Mutating a nanobody against a Novosphingobium GST N-terminal domain-containing protein

The target, a GST N-terminal domain-containing protein from Novosphingobium: MTDPFRPVLYLKSTCPHCLKLRIFLLEAGLLDRFEQRIFTQGDDAEAAIRAELALHFDKVTFPTVQYEPGRFMKDSDAIIAHYAAEAGLDSARLPVFAAYAGSVLPKYMEVRKELNALKQDT

The starting nanobody, numbered sequentially rather than by an antibody scheme: EVQLQESGGGLVQAGGSLRLSCAASGSNFILLNAGWYRQAPGKQREVVAVITSGGSTNYVDSVKGRFTISRDNAKNTVYLQMNSLKPEDTAVYYCNVDIIDRGDYDEWGKGTLVTVSS

In silico complex, binder last:
Amino acid sequence: MTDPFRPVLYLKSTCPHCLKLRIFLLEAGLLDRFEQRIFTQGDDAEAAIRAELALHFDKVTFPTVQYEPGRFMKDSDAIIAHYAAEAGLDSARLPVFAAYAGSVLPKYMEVRKELNALKQDT
Amino acid sequence: EVQLQESGGGLVQAGGSLRLSCAASGSNFILLNAGWYRQAPGKQREVVAVITSGGSTNYVDSVKGRFTISRDNAKNTVYLQMNSLKPEDTAVYYCNVDIIDRGDYDEWGKGTLVTVSS
């Protein structure tokens, strides 16, 4: 019997979409399945993570998952939907995830977009 | 989509100063953290300085006390003030800005060459 592939998460520690995915996986009881490659901008892990993903993508984004050998998926919502379907879970019923993804993060994005729009006038 | 315009590179004598600028423009983006990176010939790109959206800064040890990263949030612009330049600071300097849209991704500038002559 061959060991199954352990999927790999590529994460930026300060990324709110990365946190969204990590909250989902943790609350769903799935996070321990993954090898996590995490960096904070400026740390020793950053260059290696970016170089690995650049072999596969012209534009590197976070989060990214290698869900099978050589096969990658980007977009936090797509990744969440994939693993929620695999586990037979409705992510909307996970209360900590729902609070972050449905309320906190959208409000943060709204406020930041409004701020950036005001700065464009100067 | 976001466009980055870097400026301020050039040739300078050791001990001199340069100020690099990186202006971000475009629609539908949120500028979070930013940084300056550099790549000397034949070497990997390395971090020089990073600044958070709130203004906290970090520097690689080799530039502490000589380089200062700053930002003007009103102009979506990041600066690198480089003082007491040394020949080993010679590199192409790249601006990196942290963009939040559907995912967290970076935009990189095309780079600006800094040459420090001894």
């Amino acid at each position: 019997m061959t060991d199954p592939f352990r999927p790999v998460l590529y994460l930026k520690s300060t990324c709110p979409h990365c946190l969204k995915l990590r909250i989902f996986l943790l609350e769903a009881g799935l996070l321990d399945r993954f090898e996590q490659r995490i960096f904070t901008q400026g740390d020793d892990a950053e260059a290696a993570i970016r170089a690995e993903l650049a072999l596969h993508f012209d534009k590197v984004t976070f989060p990214t998952v290698q869900y099978e050998p050589g096969r990658f998926m980007k977009d936090s919502d797509a990744i969440i939907a994939h693993y929620a379907a695999e586990a037979g879970l409705d992510s909307a019923r996970l209360p900590v995830f729902a609070a972050y993804a449905g309320s906190v993060l959208p409000k943060y994005m709204e406020v930041r977009k409004e701020l950036n729009a005001l700065k464009q006038d100067t | 989509e976001v466009q980055l315009q870097e400026s301020g590179g050039g040739l300078v004598q050791a001990g001199g100063s340069l100020r690099l600028s990186c202006a971000a423009s475009g629609s539908n983006f949120i500028l979070l953290n930013a940084g300056w990176y550099r790549q000397a010939p034949g070497k990997q790109r390395e971090v020089v300085a990073v600044i958070t959206s709130g203004g906290s800064t970090n520097y690689v040890d080799s530039v502490k006390g000589r380089f200062t990263i700053s930002r003007d949030n009103a102009k979506n612009t990041v600066y690198l003030q480089m003082n007491s330049l040394k020949p080993e600071d010679t590199a192409v300097y790249y601006c990196n800005v942290d963009i939040i849209d559907r995912g967290d991704y970076d935009e990189w500038g095309k780079g600006t060459l800094v040459t420090v002559s001894s």

All structures and binding effects here are computer predictions, not measurements.

1. Binder N33, in CDR1, grazes target T14 and Q41, while D106, in CDR3, forms salt bridges with target K12 and R50. True or false: N33Y/D106S would cost the binder some predicted binding. True, and no reliable pose emerges. Serine lacks the charge for those bridges, a plausible cause, though the tyrosine may share the blame. The starting design remains the baseline.

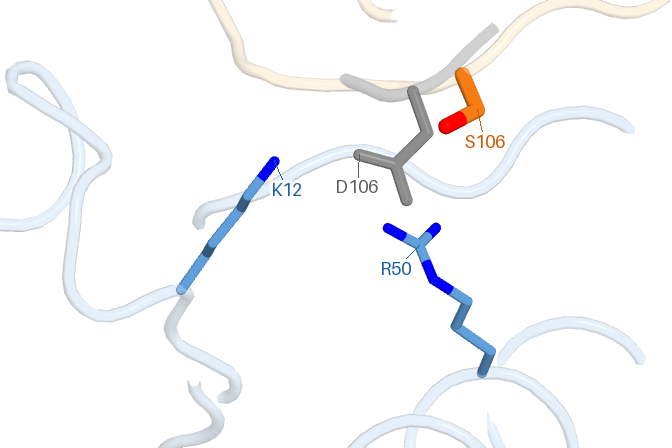
D106S beside target K12 and R50, with the old side chain gray, the new one orange and target residues blue. In every panel, a dashed line is a polar contact in that particular model; the text counts only contacts that most of the models share.

2. How does D106W, changing only that bridging aspartate, look for binding? Poor; predicted binding deteriorates, and the binder's placement becomes uncertain. A large, neutral ring probably makes a bad partner for the positive charges of target K12 and R50. The baseline stands.

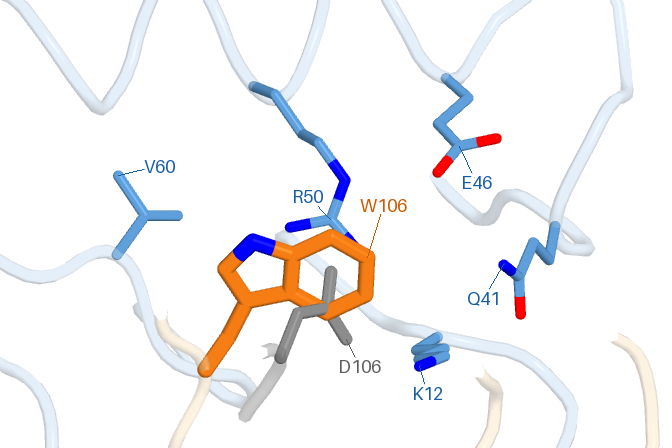
D106W with target K12, Q41, E46, R50 and V60.

3. Binder A34, in CDR1, brushes target Q41. In CDR3, R102 brushes target H17 and D75, and Y105 rests against target K59 and T61. Can A34I/R102W/Y105M be regarded as beneficial? No, it is predicted to be detrimental and is dropped. There is no dependable pose to inspect. Losing the tyrosine's flat packing surface may matter, but the three effects cannot be separated.

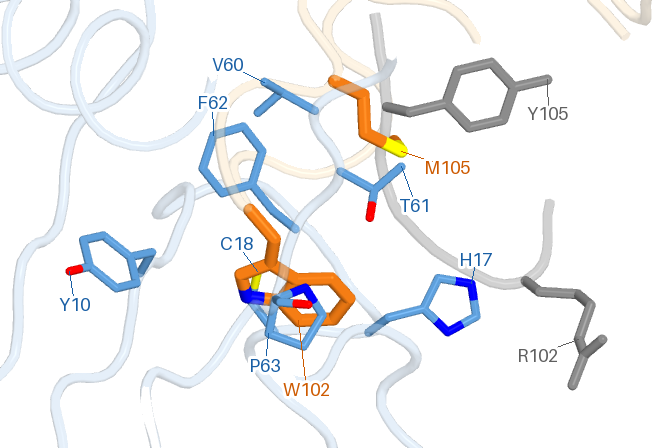
R102W and Y105M, laid onto the earlier design's pose, with target Y10, H17, C18 and V60 to P63.

4. Binder L32, in CDR1, leans on target Y108, and E107, in CDR3, pairs with the charge of target K59. How does L32V/E107D change predicted affinity? It lowers it, leaving the pose unresolved. Both mutations keep their chemistry but shorten the side chain, so either might fall short of its partner. Neither is kept.

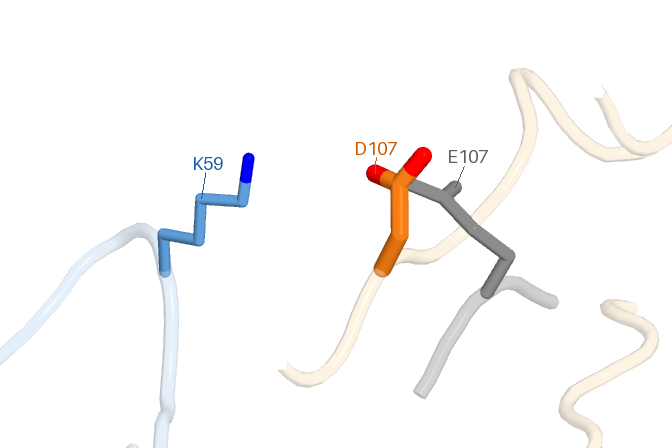
E107D beside target K59.

5. Binder R102 lies at the fringe of the contact, just reaching target H17 and D75. True or false: R102H would weaken modelled binding. False; it gains binding and becomes the baseline. H102 holds no lasting contact itself. Elsewhere, binder N96 gains a hydrogen bond to target K12, and binder I100 and D104 gain packing on target Y108 and T61, respectively. Backbone bonds to target N116 and K119 disappear, as does binder Y105's packing on target K59. The benefit seems indirect, perhaps from CDR3 settling differently.

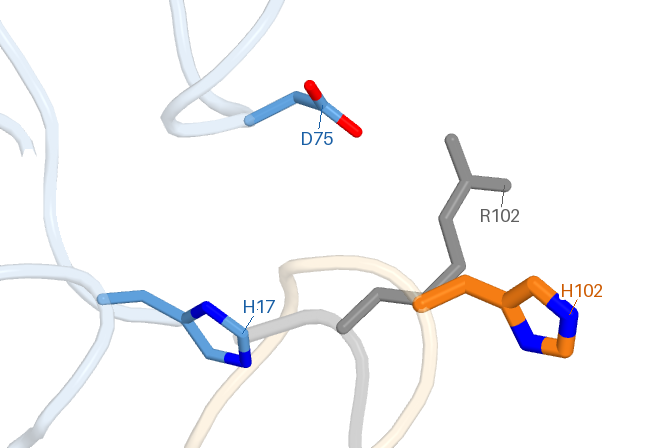
R102H with target H17 and D75.

6. Binder L31, in CDR1, hydrogen-bonds through its backbone to target R112, and A34 skims target Q41. Binder Y105 now lies against target K12, T14, C15 and P16, bonding to the backbones of target T14 and F62. How does L31T/A34L/Y105A look? Very poor; predicted binding falls sharply, with no credible pose. Stripping away such a well-connected ring is a likely contributor, although this step does not isolate it. The baseline is unchanged.

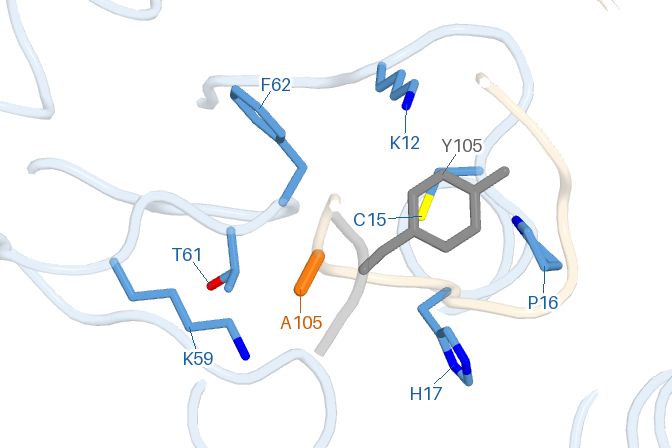
Y105A with target K12, C15, P16, H17, K59, T61 and F62.

7. Binder L32 now sits against target R112, and the backbone of D101, in CDR3, hydrogen-bonds to target H17. Is L32H/D101E beneficial for engaging the target? Yes, the prediction improves, and both mutations join the baseline. H32 hydrogen-bonds to target Y108, while E101 only grazes target H17 and M109. Binder N33 gains a hydrogen bond to target T14, and binder N96 loses its bond to target K12. Histidine's polar ring may suit this partly polar helix face, but the credit belongs to the pair.

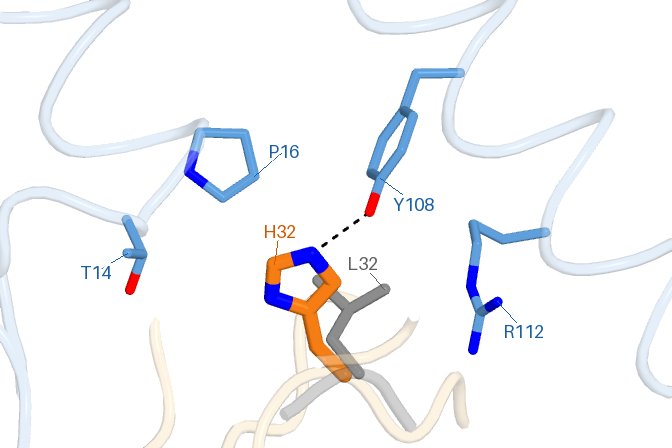
L32H with target T14, P16, Y108 and R112.

8. Binder S53, in CDR2, lightly contacts target Y108 and R112. Binder E101 grazes target H17 and M109, and D104, in CDR3, rests on target C15 and F62. How does S53D/E101M/D104Y change expected affinity? It lowers it, so the baseline stays. D53 makes a salt bridge with target R112, Y104 packs against target C15, P16 and H17, and M101 finds no steady partner. Meanwhile, binder I30 leaves target M109, and binder L31 loses its backbone bond to target R112. The new contacts may come at the expense of CDR1's fit.

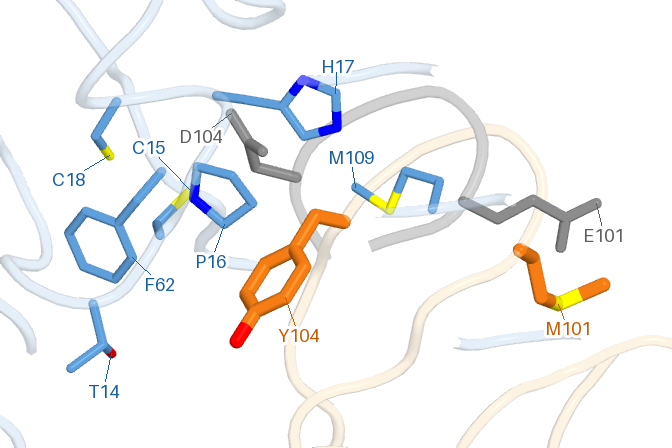
D104Y and E101M with target T14 to C18, F62 and M109.

9. Binder D106 still bridges target K12 and R50, and also touches target F62. True or false: D106Y would cost predicted binding. True, and the loss is large, with no trustworthy pose. Tyrosine's hydroxyl can hydrogen-bond, but probably cannot replace a negative charge between two positive ones. The aspartate stays.

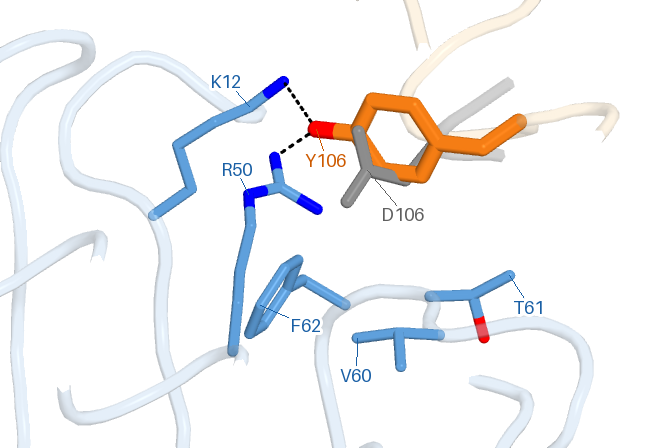
D106Y with target K12, R50, V60, T61 and F62.

10. Binder D104 nestles against target C15 and F62. How does D104E, which adds a single methylene, look for binding? Very poor; modelled binding drops steeply, no pose is convincing, and the mutation is discarded. Charge is conserved, so the carboxylate's position may be at fault. Bulk alone is a doubtful explanation, since the variant carrying tyrosine here still docked.

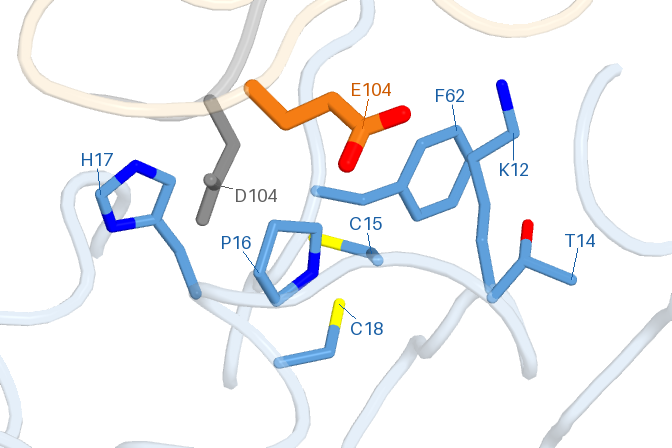
D104E with target K12, T14 to C18 and F62.

11. Asparagine has nearly the shape of binder D106, the partner of target K12 and R50. Can D106N be regarded as beneficial? No, it is predicted to be severely detrimental, again without a settled pose, and the baseline holds. With size preserved, this is the clearest sign that the position needs its negative charge.

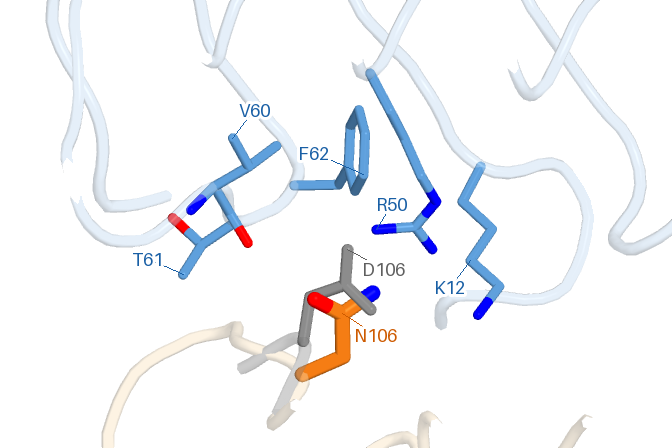
D106N with target K12, R50, V60, T61 and F62.

12. Binder G26, at the start of CDR1, has no stable target contact in the baseline. How does G26Y change predicted affinity? It raises it and is carried forward. Y26 has no stable contact either, but its neighbors rearrange. The backbones of binder S27 and I30 bond to target N116 and R112, respectively, and I30 trades target M109 for L115. Binder L31 and H32 lose their bonds to target R112 and Y108. Replacing a flexible glycine may reshape the loop, though the contacts alone do not explain the gain.

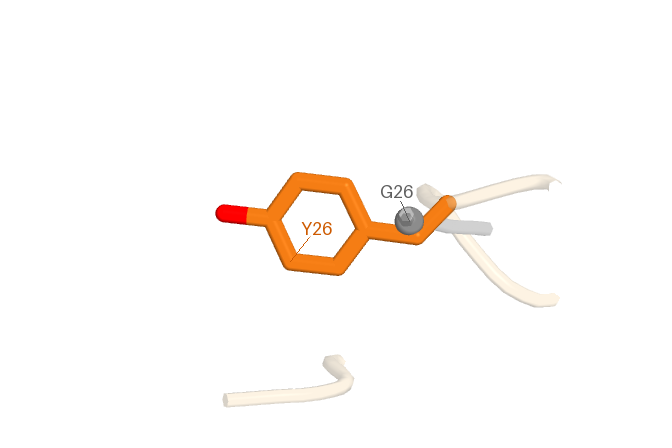
G26Y, with the old binder laid onto the new pose and no target residue close enough to draw.

13. In this baseline, binder D106 continues to pair with target K12 and R50. True or false: D106Y would cost predicted binding here. True, heavily, and the model finds no secure placement. Rearranging CDR1 apparently does nothing to relieve the need for this charge, so the mutation is rejected again.

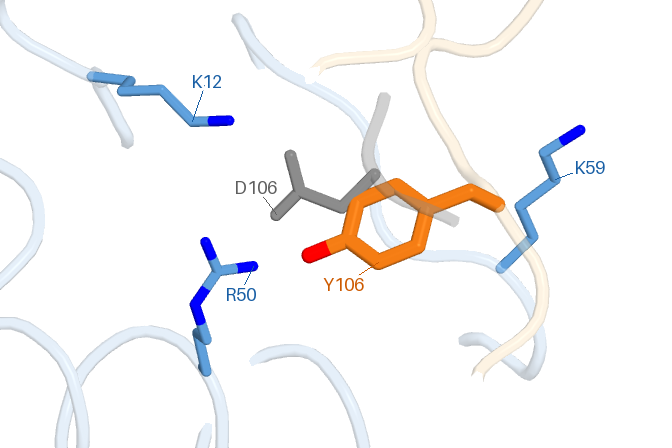
D106Y, laid onto the earlier design's pose, with target K12, R50 and K59.

14. Binder S27, in CDR1, bonds through its backbone to target N116, while A34 has no regular partner. Binder D104 packs against target K12, C15 and F62, with a salt bridge to K12 and a backbone-to-backbone bond to F62. How does S27D/A34L/D104G look? Promising: predicted binding improves, and all three enter the baseline. G104 keeps only the backbone bond, D27 brushes target N116 and K119, and L34 has no steady contact. Binder L31 takes over from I30 at target R112 and L115, and binder D98 packs against target K12. No single mutation can claim the gain, but the side chain at binder position 104 appears dispensable in this setting.

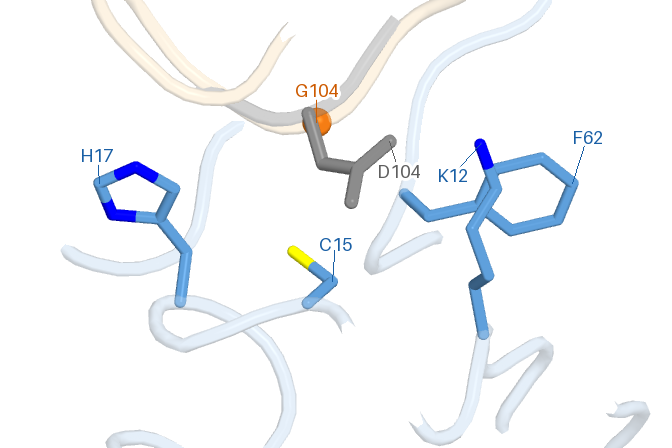
D104G with target K12, C15, H17 and F62.

15. Binder N28, in CDR1, rests against target K119. Can N28Y be regarded as beneficial? No, the model finds it detrimental, and asparagine stays. Y28 packs against target N116 and K119 and hydrogen-bonds to the backbone of N116, yet binder L31 loses its backbone bond to target R112. The larger ring may nudge the loop out of its better position along the helix.

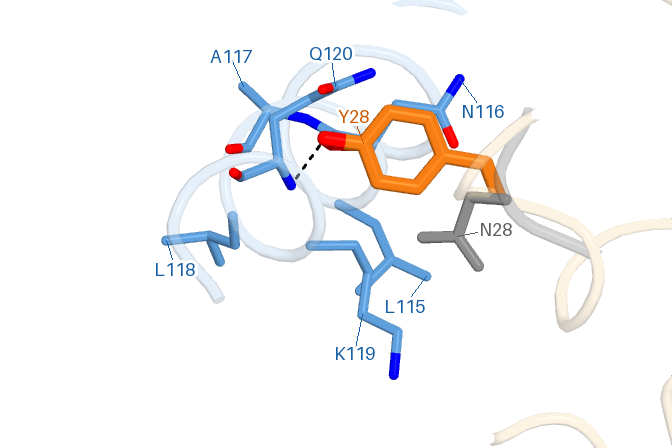
N28Y with target L115 to Q120.

16. Binder N58, in CDR2, only just reaches target G42. How does N58V change computed affinity? It raises it, giving a new baseline. V58 packs against target G42, although binder D98 loses its packing on target K12. Glycine leaves the target's backbone exposed, and a compact nonpolar side chain may cover it better than an amide does.

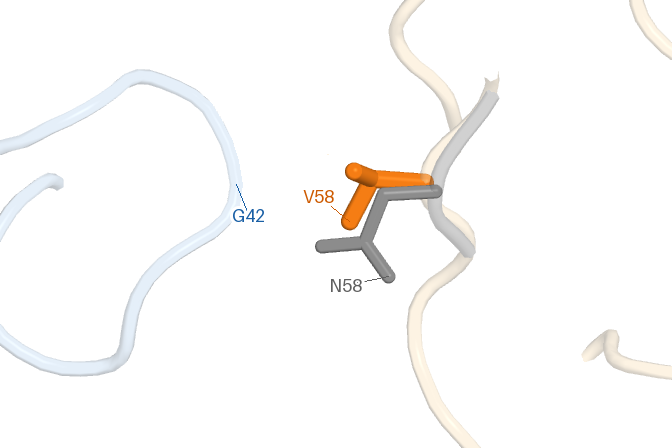
N58V beside target G42.

17. Binder L31 lies along target R112, L115 and N116, with a backbone bond to R112. In CDR3, N96 hydrogen-bonds to target Q41, and I100 packs against target P16, Y108, M109 and R112 while its backbone bonds to target H17. True or false: L31W/N96T/I100Y would cost predicted binding. True, and by a wide margin, so none is kept. W31 retains packing on target R112 and L115 but loses the backbone bond, and T96 merely grazes target Q41. Y100 keeps its bond to target H17 but leaves the Y108 helix, bonding to target T14 and packing on C15 and P16. Binder H32 gains a bond to target R112 as binder N28 loses one to target N116. Several anchors weaken together, which probably explains the drop.

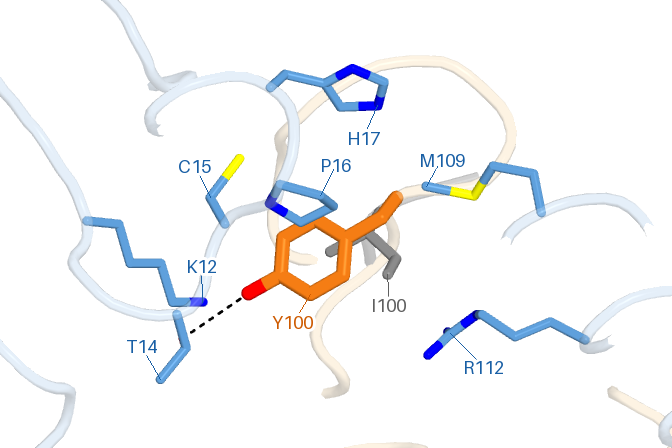
I100Y with target K12, T14 to H17, M109 and R112.

The best design is the one from step 16, carrying G26Y/S27D/L32H/A34L/N58V/D101E/R102H/D104G. It has a confidently modelled interface and is predicted to bind far better than the start.

Its sequence: EVQLQESGGGLVQAGGSLRLSCAASYDNFILHNLGWYRQAPGKQREVVAVITSGGSTVYVDSVKGRFTISRDNAKNTVYLQMNSLKPEDTAVYYCNVDIIEHGGYDEWGKGTLVTVSS

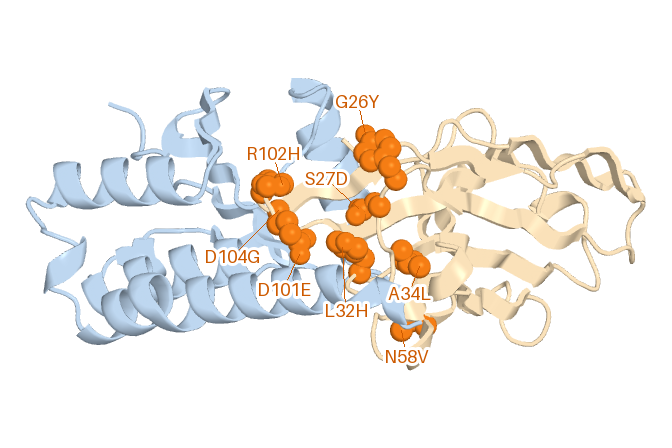
The final complex, with the target pale blue, the binder pale orange and side chains that differ from the start as orange spheres.

What does this target want? Above all, the predictions favor aspartate at binder position 106, facing target K12 and R50. Every neutral replacement tried there loses the pose. Binder D98 adds another salt bridge to target K12, and binder E101 pairs with target R112.

Along the target helix from Y108 to K119, the favored design uses aliphatic side chains at binder L31 and I100 and a small amide at N28, with L31's backbone bonded to target R112. Around target Q41, G42 and E46, it offers hydrogen bonds from binder Y37 and N96 and compact packing from V47, V50 and V58. Binder Y105 lays its ring against target K59 and T61, while glycine suffices at binder position 104 for the backbone bond to target F62.

The predictions argue against neutralizing binder D106, placing glutamate at 104 or placing tyrosine at 28. More tentatively, since these mutations came in groups, they discourage replacing binder Y105 or enlarging L31 and I100. They also favor exploring the margins, where binder Y26 and H102 help without any steady contact of their own.